Changing a nanobody against an Arm DNA-binding domain-containing protein

The target is an Arm DNA-binding domain-containing protein from Cytophagia, possibly a single domain of it: MKITTYNRMEVLFRLRTARANDKKATIYCRCTVDGARGPEKSLNIHINKCEWNARQQQVASKDTMAAKTINIRLKEIGLSFDNAYLQLYQIGQDVTPQKLIAMVFGQPEKKLLDKAYRLFMSGL

The starting binder is a nanobody, numbered sequentially along its chain: QVQLVETGGGLVQPGGSLKLSCAASGSISSLDYTGWYRQAPGKQRELVATMVNGYYANSEDSVKGRFTISRDNAKNTVYLQMNSLKPEDTAVYYCNAGRIVGPGLEYWGQGTQVTVSS

In silico complex, binder last:
Amino acid sequence: MKITTYNRMEVLFRLRTARANDKKATIYCRCTVDGARGPEKSLNIHINKCEWNARQQQVASKDTMAAKTINIRLKEIGLSFDNAYLQLYQIGQDVTPQKLIAMVFGQPEKKLLDKAYRLFMSGL
Amino acid sequence: QVQLVETGGGLVQPGGSLKLSCAASGSISSLDYTGWYRQAPGKQRELVATMVNGYYANSEDSVKGRFTISRDNAKNTVYLQMNSLKPEDTAVYYCNAGRIVGPGLEYWGQGTQVTVSS
Repeated sequence: MKITTYNRMEVLFRLRTARANDKKATIYCRCTVDGARGPEKSLNIHINKCEWNARQQQVASKDTMAAKTINIRLKEIGLSFDNAYLQLYQIGQDVTPQKLIAMVFGQPEKKLLDKAYRLFMSGL
Repeated sequence: QVQLVETGGGLVQPGGSLKLSCAASGSISSLDYTGWYRQAPGKQRELVATMVNGYYANSEDSVKGRFTISRDNAKNTVYLQMNSLKPEDTAVYYCNAGRIVGPGLEYWGQGTQVTVSS
């Protein structure tokens, strides 16, 4: 199924700090649908700013299980948004960032995560 | 609080096999990752194999095809099956597990020695 530009969804991971000079930050997730920006959602994952690659949307250091796990979680969240978007589209509901956030973060995703992880791991 | 205890290390000839076990005192199903590191004398500790969320297993390039991580939730135990062992695999093997959410919980075992020698 192709998604048109009129219903374009974007998921962005951003760092937030309590102060501009802090070396540590928390990863937040933001969803945007057709330019309508949703609220940011904390992932409650804390990293050093120097570890973050904003262009690649991942933790740059891949030498630990923790870093690998964070990057897998970020990809998992992205796939969960894609799947939630398609579900709303298929049933004809309006797609809003608020609905997408509720679907991704408000429900257990074990079966969907298993498929998403297998697909990602095969492309890694 | 989770405690990890490794067993199954020992002396083995090149080409041989060993299976390491990591028994956890707390539920490993509630952790985000489990896996294995190793450290040879005079070298930095290196990642060997990972399991994310108990479902997604990966062995690092240096051991891919030879080492396999697995898990038994009923026994609360993580395994490392090591085949086609080489002298270069000689190291202390450590079980590691943890969470990425919140303050970042991380647990380490005491390690088990694996020696591959004629």

All structures and effects described here are a model's predictions, and none has been verified by measurement.

What happens if the binder's Asp32 changes to Leu and Tyr55 to Lys? Asp32, in the CDR1 loop, only grazes the target's Thr69, while Tyr55, in CDR2, makes no lasting contact. The mutant ranks lower than the starting design, and the model cannot place it reliably on the target. Swapping an acid for a hydrocarbon and adding a base makes these loops more positive, which may be unwelcome, but the old contacts offer little explanation.

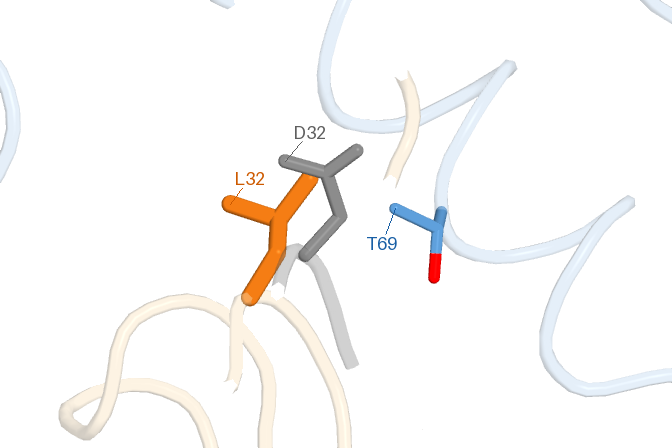
Asp32 to Leu, overlaid on the earlier pose near the target's Thr69, with the old side chain gray, the new one orange and the target blue. Throughout, dashed lines are the polar contacts of just the one model drawn; some don't hold up in repeat predictions, and the text doesn't count them.

How does the binder fare with Tyr33 to Gly, Thr34 to Leu and Tyr56 to Phe? In CDR1, Tyr33 rests against Met65, Ala66 and Thr69 of a target helix, and Thr34 brushes Met65. In CDR2, Tyr56 lies against the target's Arg118. This mutant is predicted to bind much worse, with no dependable pose. Glycine leaves nothing where a ring covered the helix, a plausible cause, although the other changes could contribute.

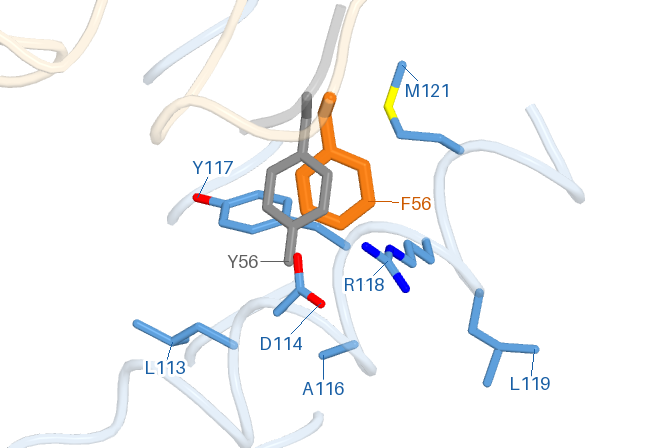
Tyr56 to Phe, overlaid on the earlier pose, with target residues including Tyr117, Arg118 and Leu119.

What about Tyr33 to Arg, Tyr55 to Phe and Ile100 to Ala? Tyr33 covers the helix and Tyr55 has no regular partner. Ile100, in CDR3, nestles among the target's Ile45, Ala66, Thr69 and Ile70. Together the changes are predicted to diminish binding sharply, and the placement becomes uncertain. A charge arrives on a largely nonpolar patch while a hydrophobic side chain shrinks, and either could spoil the fit.

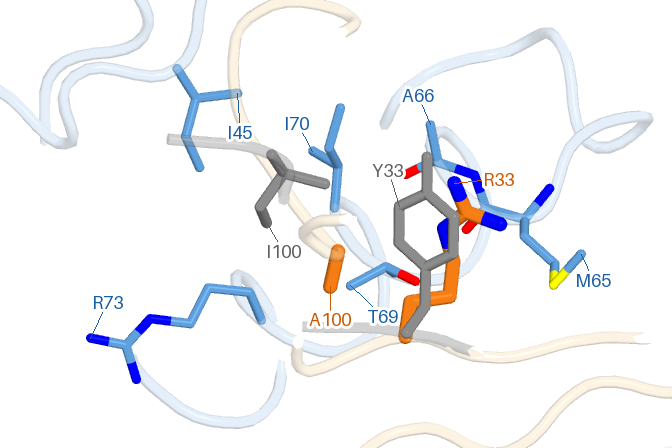
Ile100 to Ala and Tyr33 to Arg, overlaid on the earlier pose by the target's Ile45, Met65, Ala66, Thr69 and Ile70.

Does the outcome differ with Tyr33 to Phe and Ile100 to Pro? These two binder residues share the target's Ala66 and Thr69, with Met65 on the tyrosine's side and Ile45 and Ile70 on the isoleucine's. The mutant ranks far lower and finds no convincing position. Phenylalanine keeps the ring and loses only a hydroxyl, whereas proline restricts the backbone. Proline is the likelier culprit, though the pair cannot be separated here.

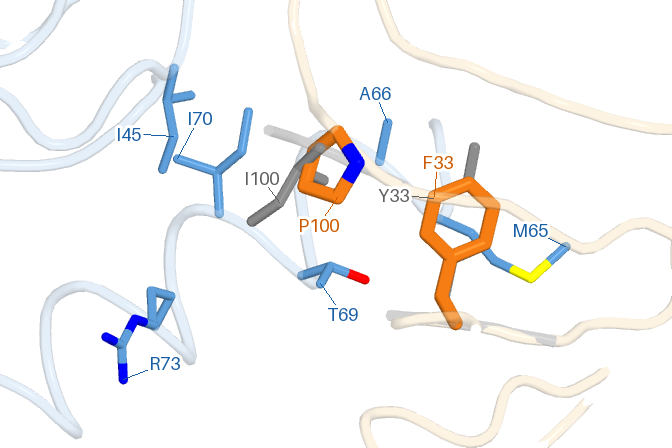
Ile100 to Pro and Tyr33 to Phe, overlaid on the earlier pose by the target's Ile45, Met65, Ala66, Thr69 and Ile70.

Suppose Tyr55 changes to Arg and Ile100 to Met: which way does the design move? The first has no stable hold on the target, and the second sits between the strand residue Ile45 and the helix. Predicted binding is much worse, and no trustworthy complex emerges. Methionine is hydrophobic but flexible and unbranched, so shape may matter at position 100. The added positive charge at 55 is another possibility.

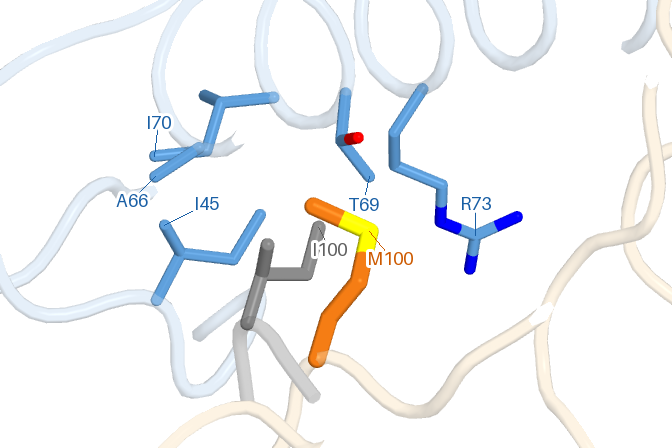
Ile100 to Met, with the target's Ile45, Ala66, Thr69, Ile70 and Arg73.

What follows from Tyr33 to Phe, Thr34 to Gly and Tyr55 to Asp? Tyr33 contacts the target's Met65, Ala66 and Thr69, Thr34 just reaches Met65, and Tyr55 stays clear. The mutant falls far lower in rank, without a credible pose. Both mutants with Phe33 have now done poorly, so the hydroxyl could matter, but glycine at 34 might also loosen the backbone that holds the ring.

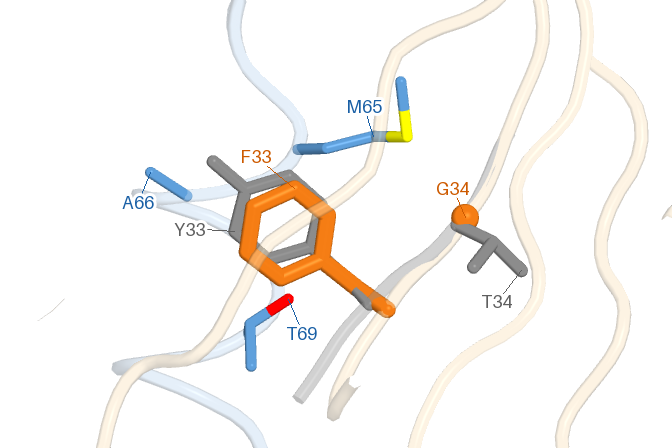
Tyr33 to Phe and Thr34 to Gly, overlaid on the earlier pose by the target's Met65, Ala66 and Thr69.

How do Tyr56 to Phe and Ile100 to Asn work together? Tyr56 leans on the target's Arg118, and Ile100 fills the patch around Ile45 and Ile70. The pair is predicted to diminish binding greatly, leaving the binder's position in doubt. Asparagine is close to isoleucine in size, but its amide needs hydrogen bonds that this patch probably cannot supply. That is a likelier cause than the hydroxyl lost at 56, though neither is tested alone.

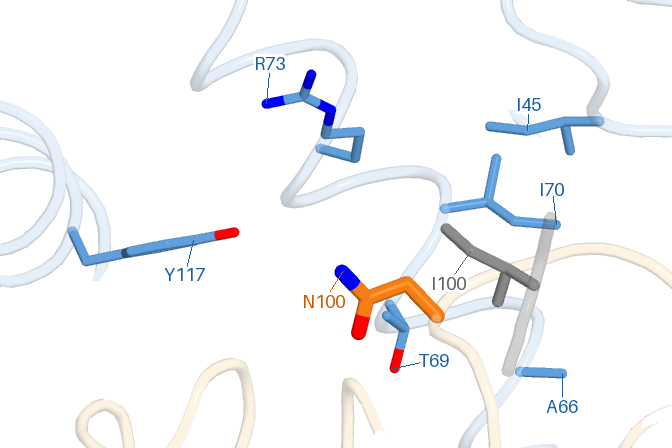
Ile100 to Asn, overlaid on the earlier pose, with target residues including Ile45, Ala66, Thr69 and Ile70.

What does Val52 to Ile do by itself? This CDR2 valine touches Thr69 and Ile72 on the target helix. The mutant ranks higher and becomes the current lead. Ile52 keeps those contacts and also reaches Lys68, so its extra carbon probably extends the packing while preserving the branched shape. In this design, the binder's Tyr56 lies against Ile72, and Ile100 against Thr69, Ile70 and Arg73.

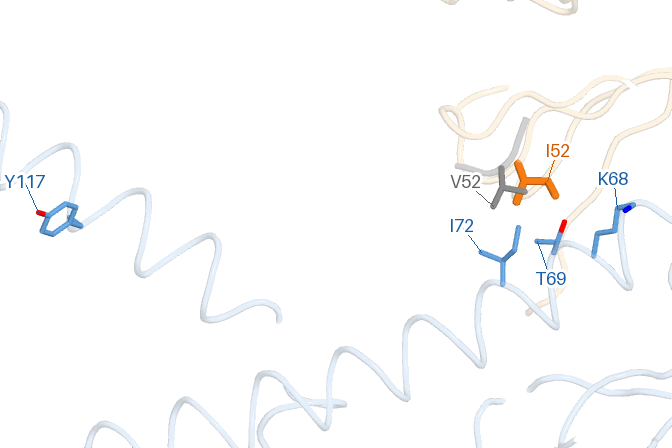
Val52 to Ile, with the target's Lys68, Thr69, Ile72 and Tyr117.

With Ile52 in place, what comes of Gly35 to Trp and Tyr56 to Trp? Gly35, in CDR1, is just within reach of the target's Met65, and Tyr56 rests on Ile72. The mutant is predicted to bind far worse than the current lead, and the model settles on no clear arrangement. The largest side chain may crowd the space where Met65 meets the binder, and the bigger ring at 56 could add to the trouble.

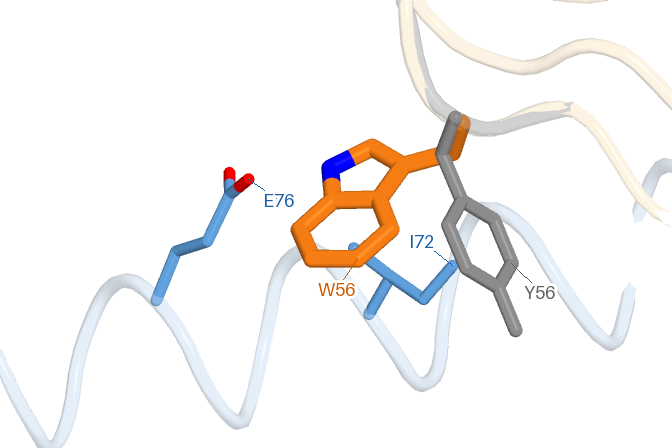
Tyr56 to Trp, overlaid on the earlier pose near the target's Ile72 and Glu76.

And if Tyr55 changes to Gln and Tyr56 to Gly? Of these neighbors, only Tyr56 has a steady partner, the target's Ile72. This mutant ranks far lower, with no reliable placement. Removing the ring at 56 would uncover Ile72 and make CDR2 more flexible, which may explain the drop, though the part played by Gln55 is unknown.

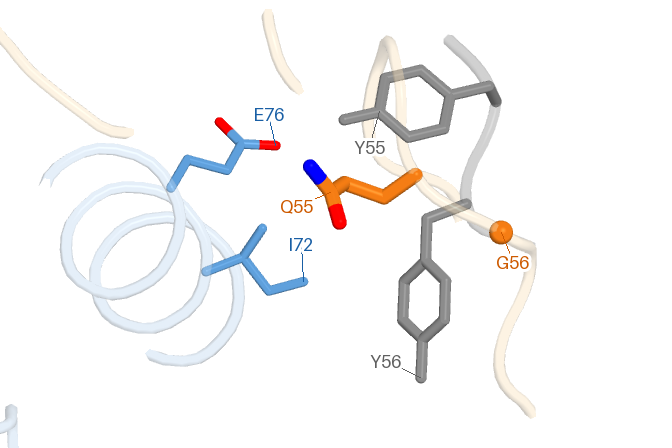
Tyr55 to Gln and Tyr56 to Gly, overlaid on the earlier pose near the target's Ile72 and Glu76.

What is the effect of Asn58 to Asp? This CDR2 residue has no persistent contact with the target, and the change adds a negative charge with almost no difference in size. It is predicted to diminish binding severely, and the pose is no longer dependable. The contacts do not explain this result.

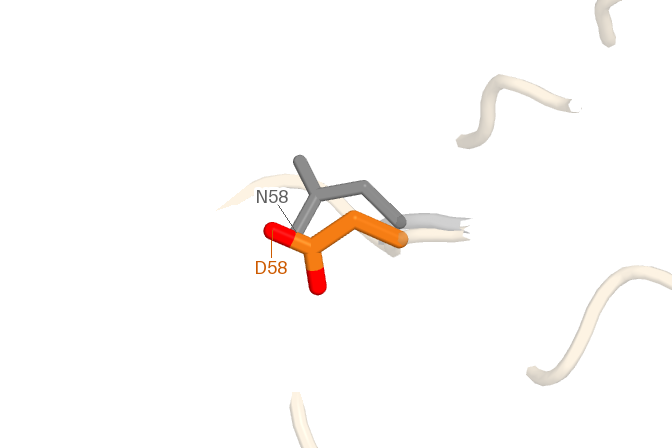
Asn58 to Asp, overlaid on the earlier pose, with no target residue close enough to draw.

How does Ile100 to Arg compare with the current lead? The isoleucine sits against the target's Thr69, Ile70 and Arg73. The mutant ranks much lower and cannot be placed with confidence. Because this change comes alone, it shows directly that position 100 is sensitive. A long, positive side chain probably suits neither the nonpolar Ile70 nor the like charge of Arg73, and the earlier mutants are consistent with a need for compact, branched hydrocarbon here.

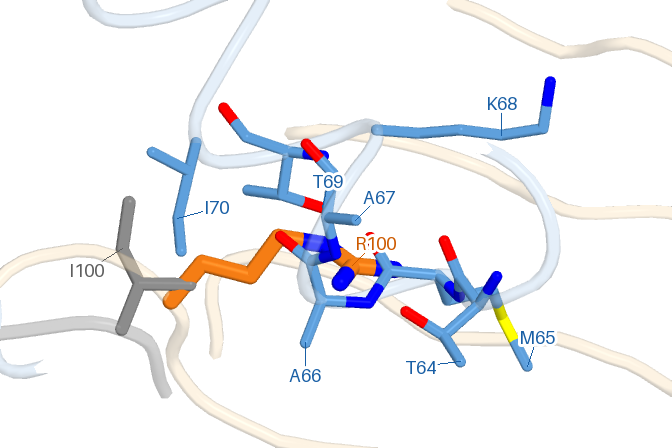
Ile100 to Arg, overlaid on the earlier pose along the target's Thr64 to Ile70.

What results from Ile52 to Thr, Tyr56 to Phe and Pro103 to Asn? Ile52 spans the target's Lys68, Thr69 and Ile72, Tyr56 also meets Ile72, and Pro103, in CDR3, has no lasting contact. The combination is predicted to boost binding, and all three changes are carried forward in the current lead. Thr52 keeps Thr69 and Ile72 but gives up Lys68, Phe56 only skims Ile72, and Asn103 remains free of the target. The gains lie elsewhere: the binder's Asp32 forms a salt bridge with Arg73, and the backbone of its Gly102 makes a hydrogen bond to His46. The loops may have settled differently, but no single change can be credited. Phe56, present in two earlier mutants that ranked far lower, is evidently acceptable in this company.

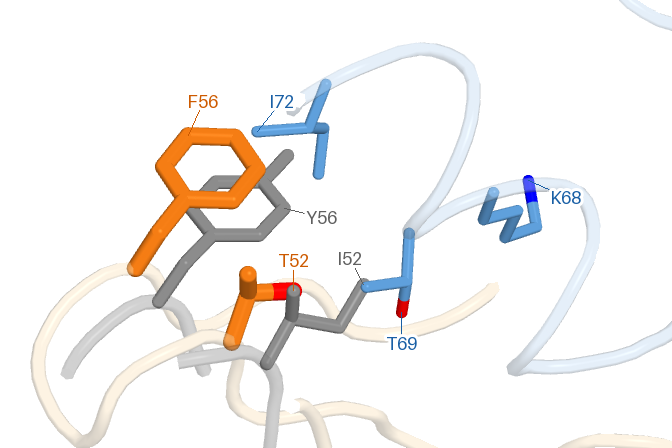
Ile52 to Thr and Tyr56 to Phe, with the target's Lys68, Thr69 and Ile72.

Where do Tyr33 to Leu, Gly35 to Phe and Thr50 to Val take this design? All three binder residues meet the target's Met65: Tyr33 along with Ala66 and Thr69, Gly35 faintly, and Thr50 from CDR2. The mutant is predicted to bind much worse, and no convincing pose remains. Every replacement is hydrophobic, so a greasier surface is not enough. Losing the ring at 33 and adding one at 35 probably reshapes the space that Met65 occupies.

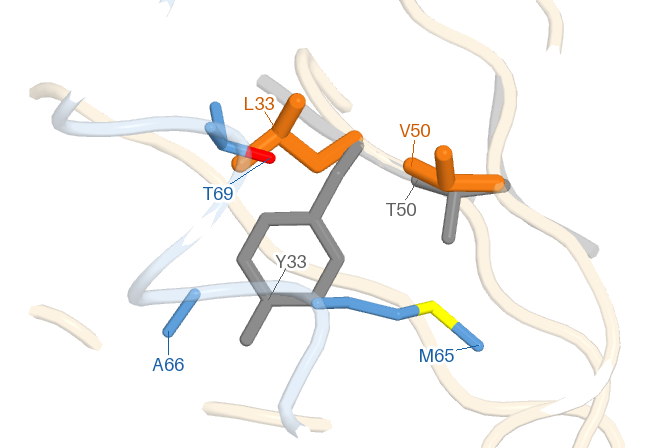
Tyr33 to Leu and Thr50 to Val, overlaid on the earlier pose by the target's Met65, Ala66 and Thr69.

What if Asp32 changes to Glu? The aspartate now pairs with the target's Arg73, and glutamate offers the same charge on a chain one carbon longer. The mutant ranks lower than the current lead. Glu32 loses the salt bridge and merely brushes Thr69, and the binder's Ile100 also loses touch with Arg73. Aspartate's shorter reach seems to matter as well as its charge, perhaps holding the arginine where Ile100 can rest against it.

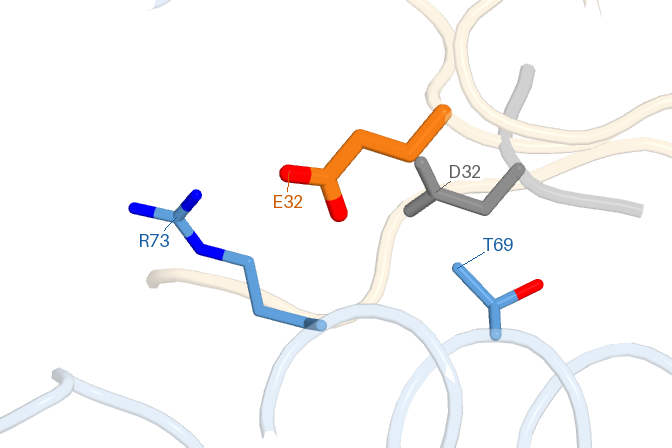
Asp32 to Glu, with the target's Thr69 and Arg73.

What happens with Tyr55 to Gly and Asn58 to Asp? Neither CDR2 residue has a steady partner on the target. This mutant is predicted to bind better and becomes the current lead. Asp58 forms a salt bridge with the target's Lys68, Gly55 makes no lasting contact, and the binder's Thr52 lets go of Ile72. Asn58 to Asp ranked far lower on its own in an earlier design, so its value appears to depend on its surroundings. Glycine may let the loop bring the acid toward Lys68, but the changes at 52, 56 and 103 could also be responsible.

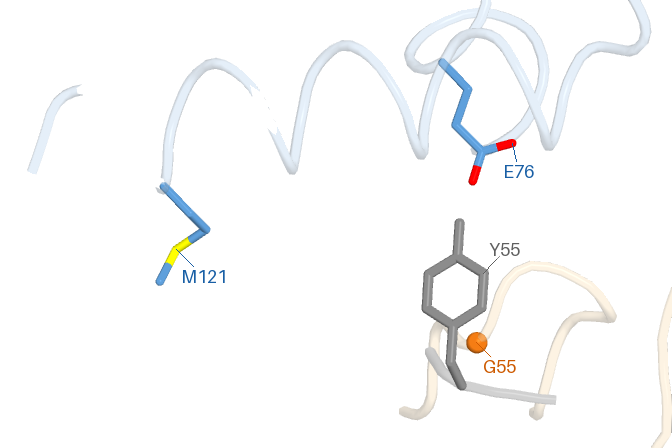
Tyr55 to Gly, with the target's Glu76 and Met121.

This mutant is the best design overall, ranking far higher than the start and with a confidently predicted interface. It carries Val52 to Thr, Tyr55 to Gly, Tyr56 to Phe, Asn58 to Asp and Pro103 to Asn: QVQLVETGGGLVQPGGSLKLSCAASGSISSLDYTGWYRQAPGKQRELVATMTNGGFADSEDSVKGRFTISRDNAKNTVYLQMNSLKPEDTAVYYCNAGRIVGNGLEYWGQGTQVTVSS

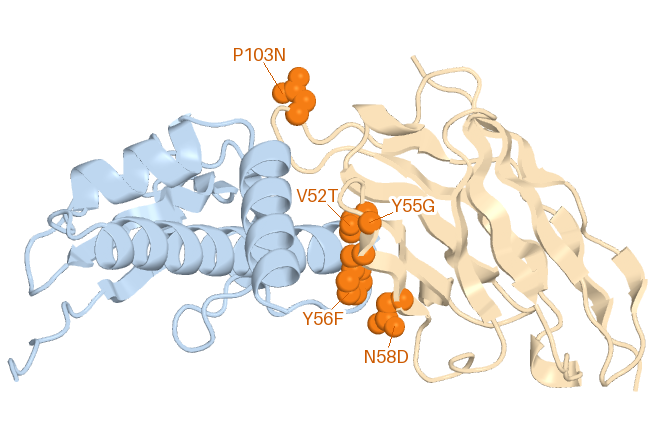
The final complex, with the target pale blue, the binder pale orange and the side chains that differ from the start as orange spheres.

The predictions favor a binder that fits closely along the target helix from Met65 to Arg73. Met65 is surrounded by the binder's Tyr33, Tyr37, Leu47, Thr50 and Asn96, with Tyr37 also hydrogen bonding to its backbone. Ile100 supplies a branched hydrophobic side chain for the target's Ile45, Ala66, Thr69, Ile70 and Arg73, and the ring of Phe56 covers Ile72. Beside the helix, the binder's Val101 touches the target's Asn44, and Gly102 bonds to it backbone to backbone.

They also favor well-placed acids opposite the helix's positive charges: the short Asp32 for Arg73, and Glu60 with Asp58 for Lys68, although Asp58 appears useful only alongside other changes. Arginine at 100 and glutamate at 32 are each disfavored on their own. On the weaker evidence of combined changes, it is also best to avoid other replacements for Ile100, any replacement for Tyr33, bulky rings at 35, and glycine or tryptophan at 56.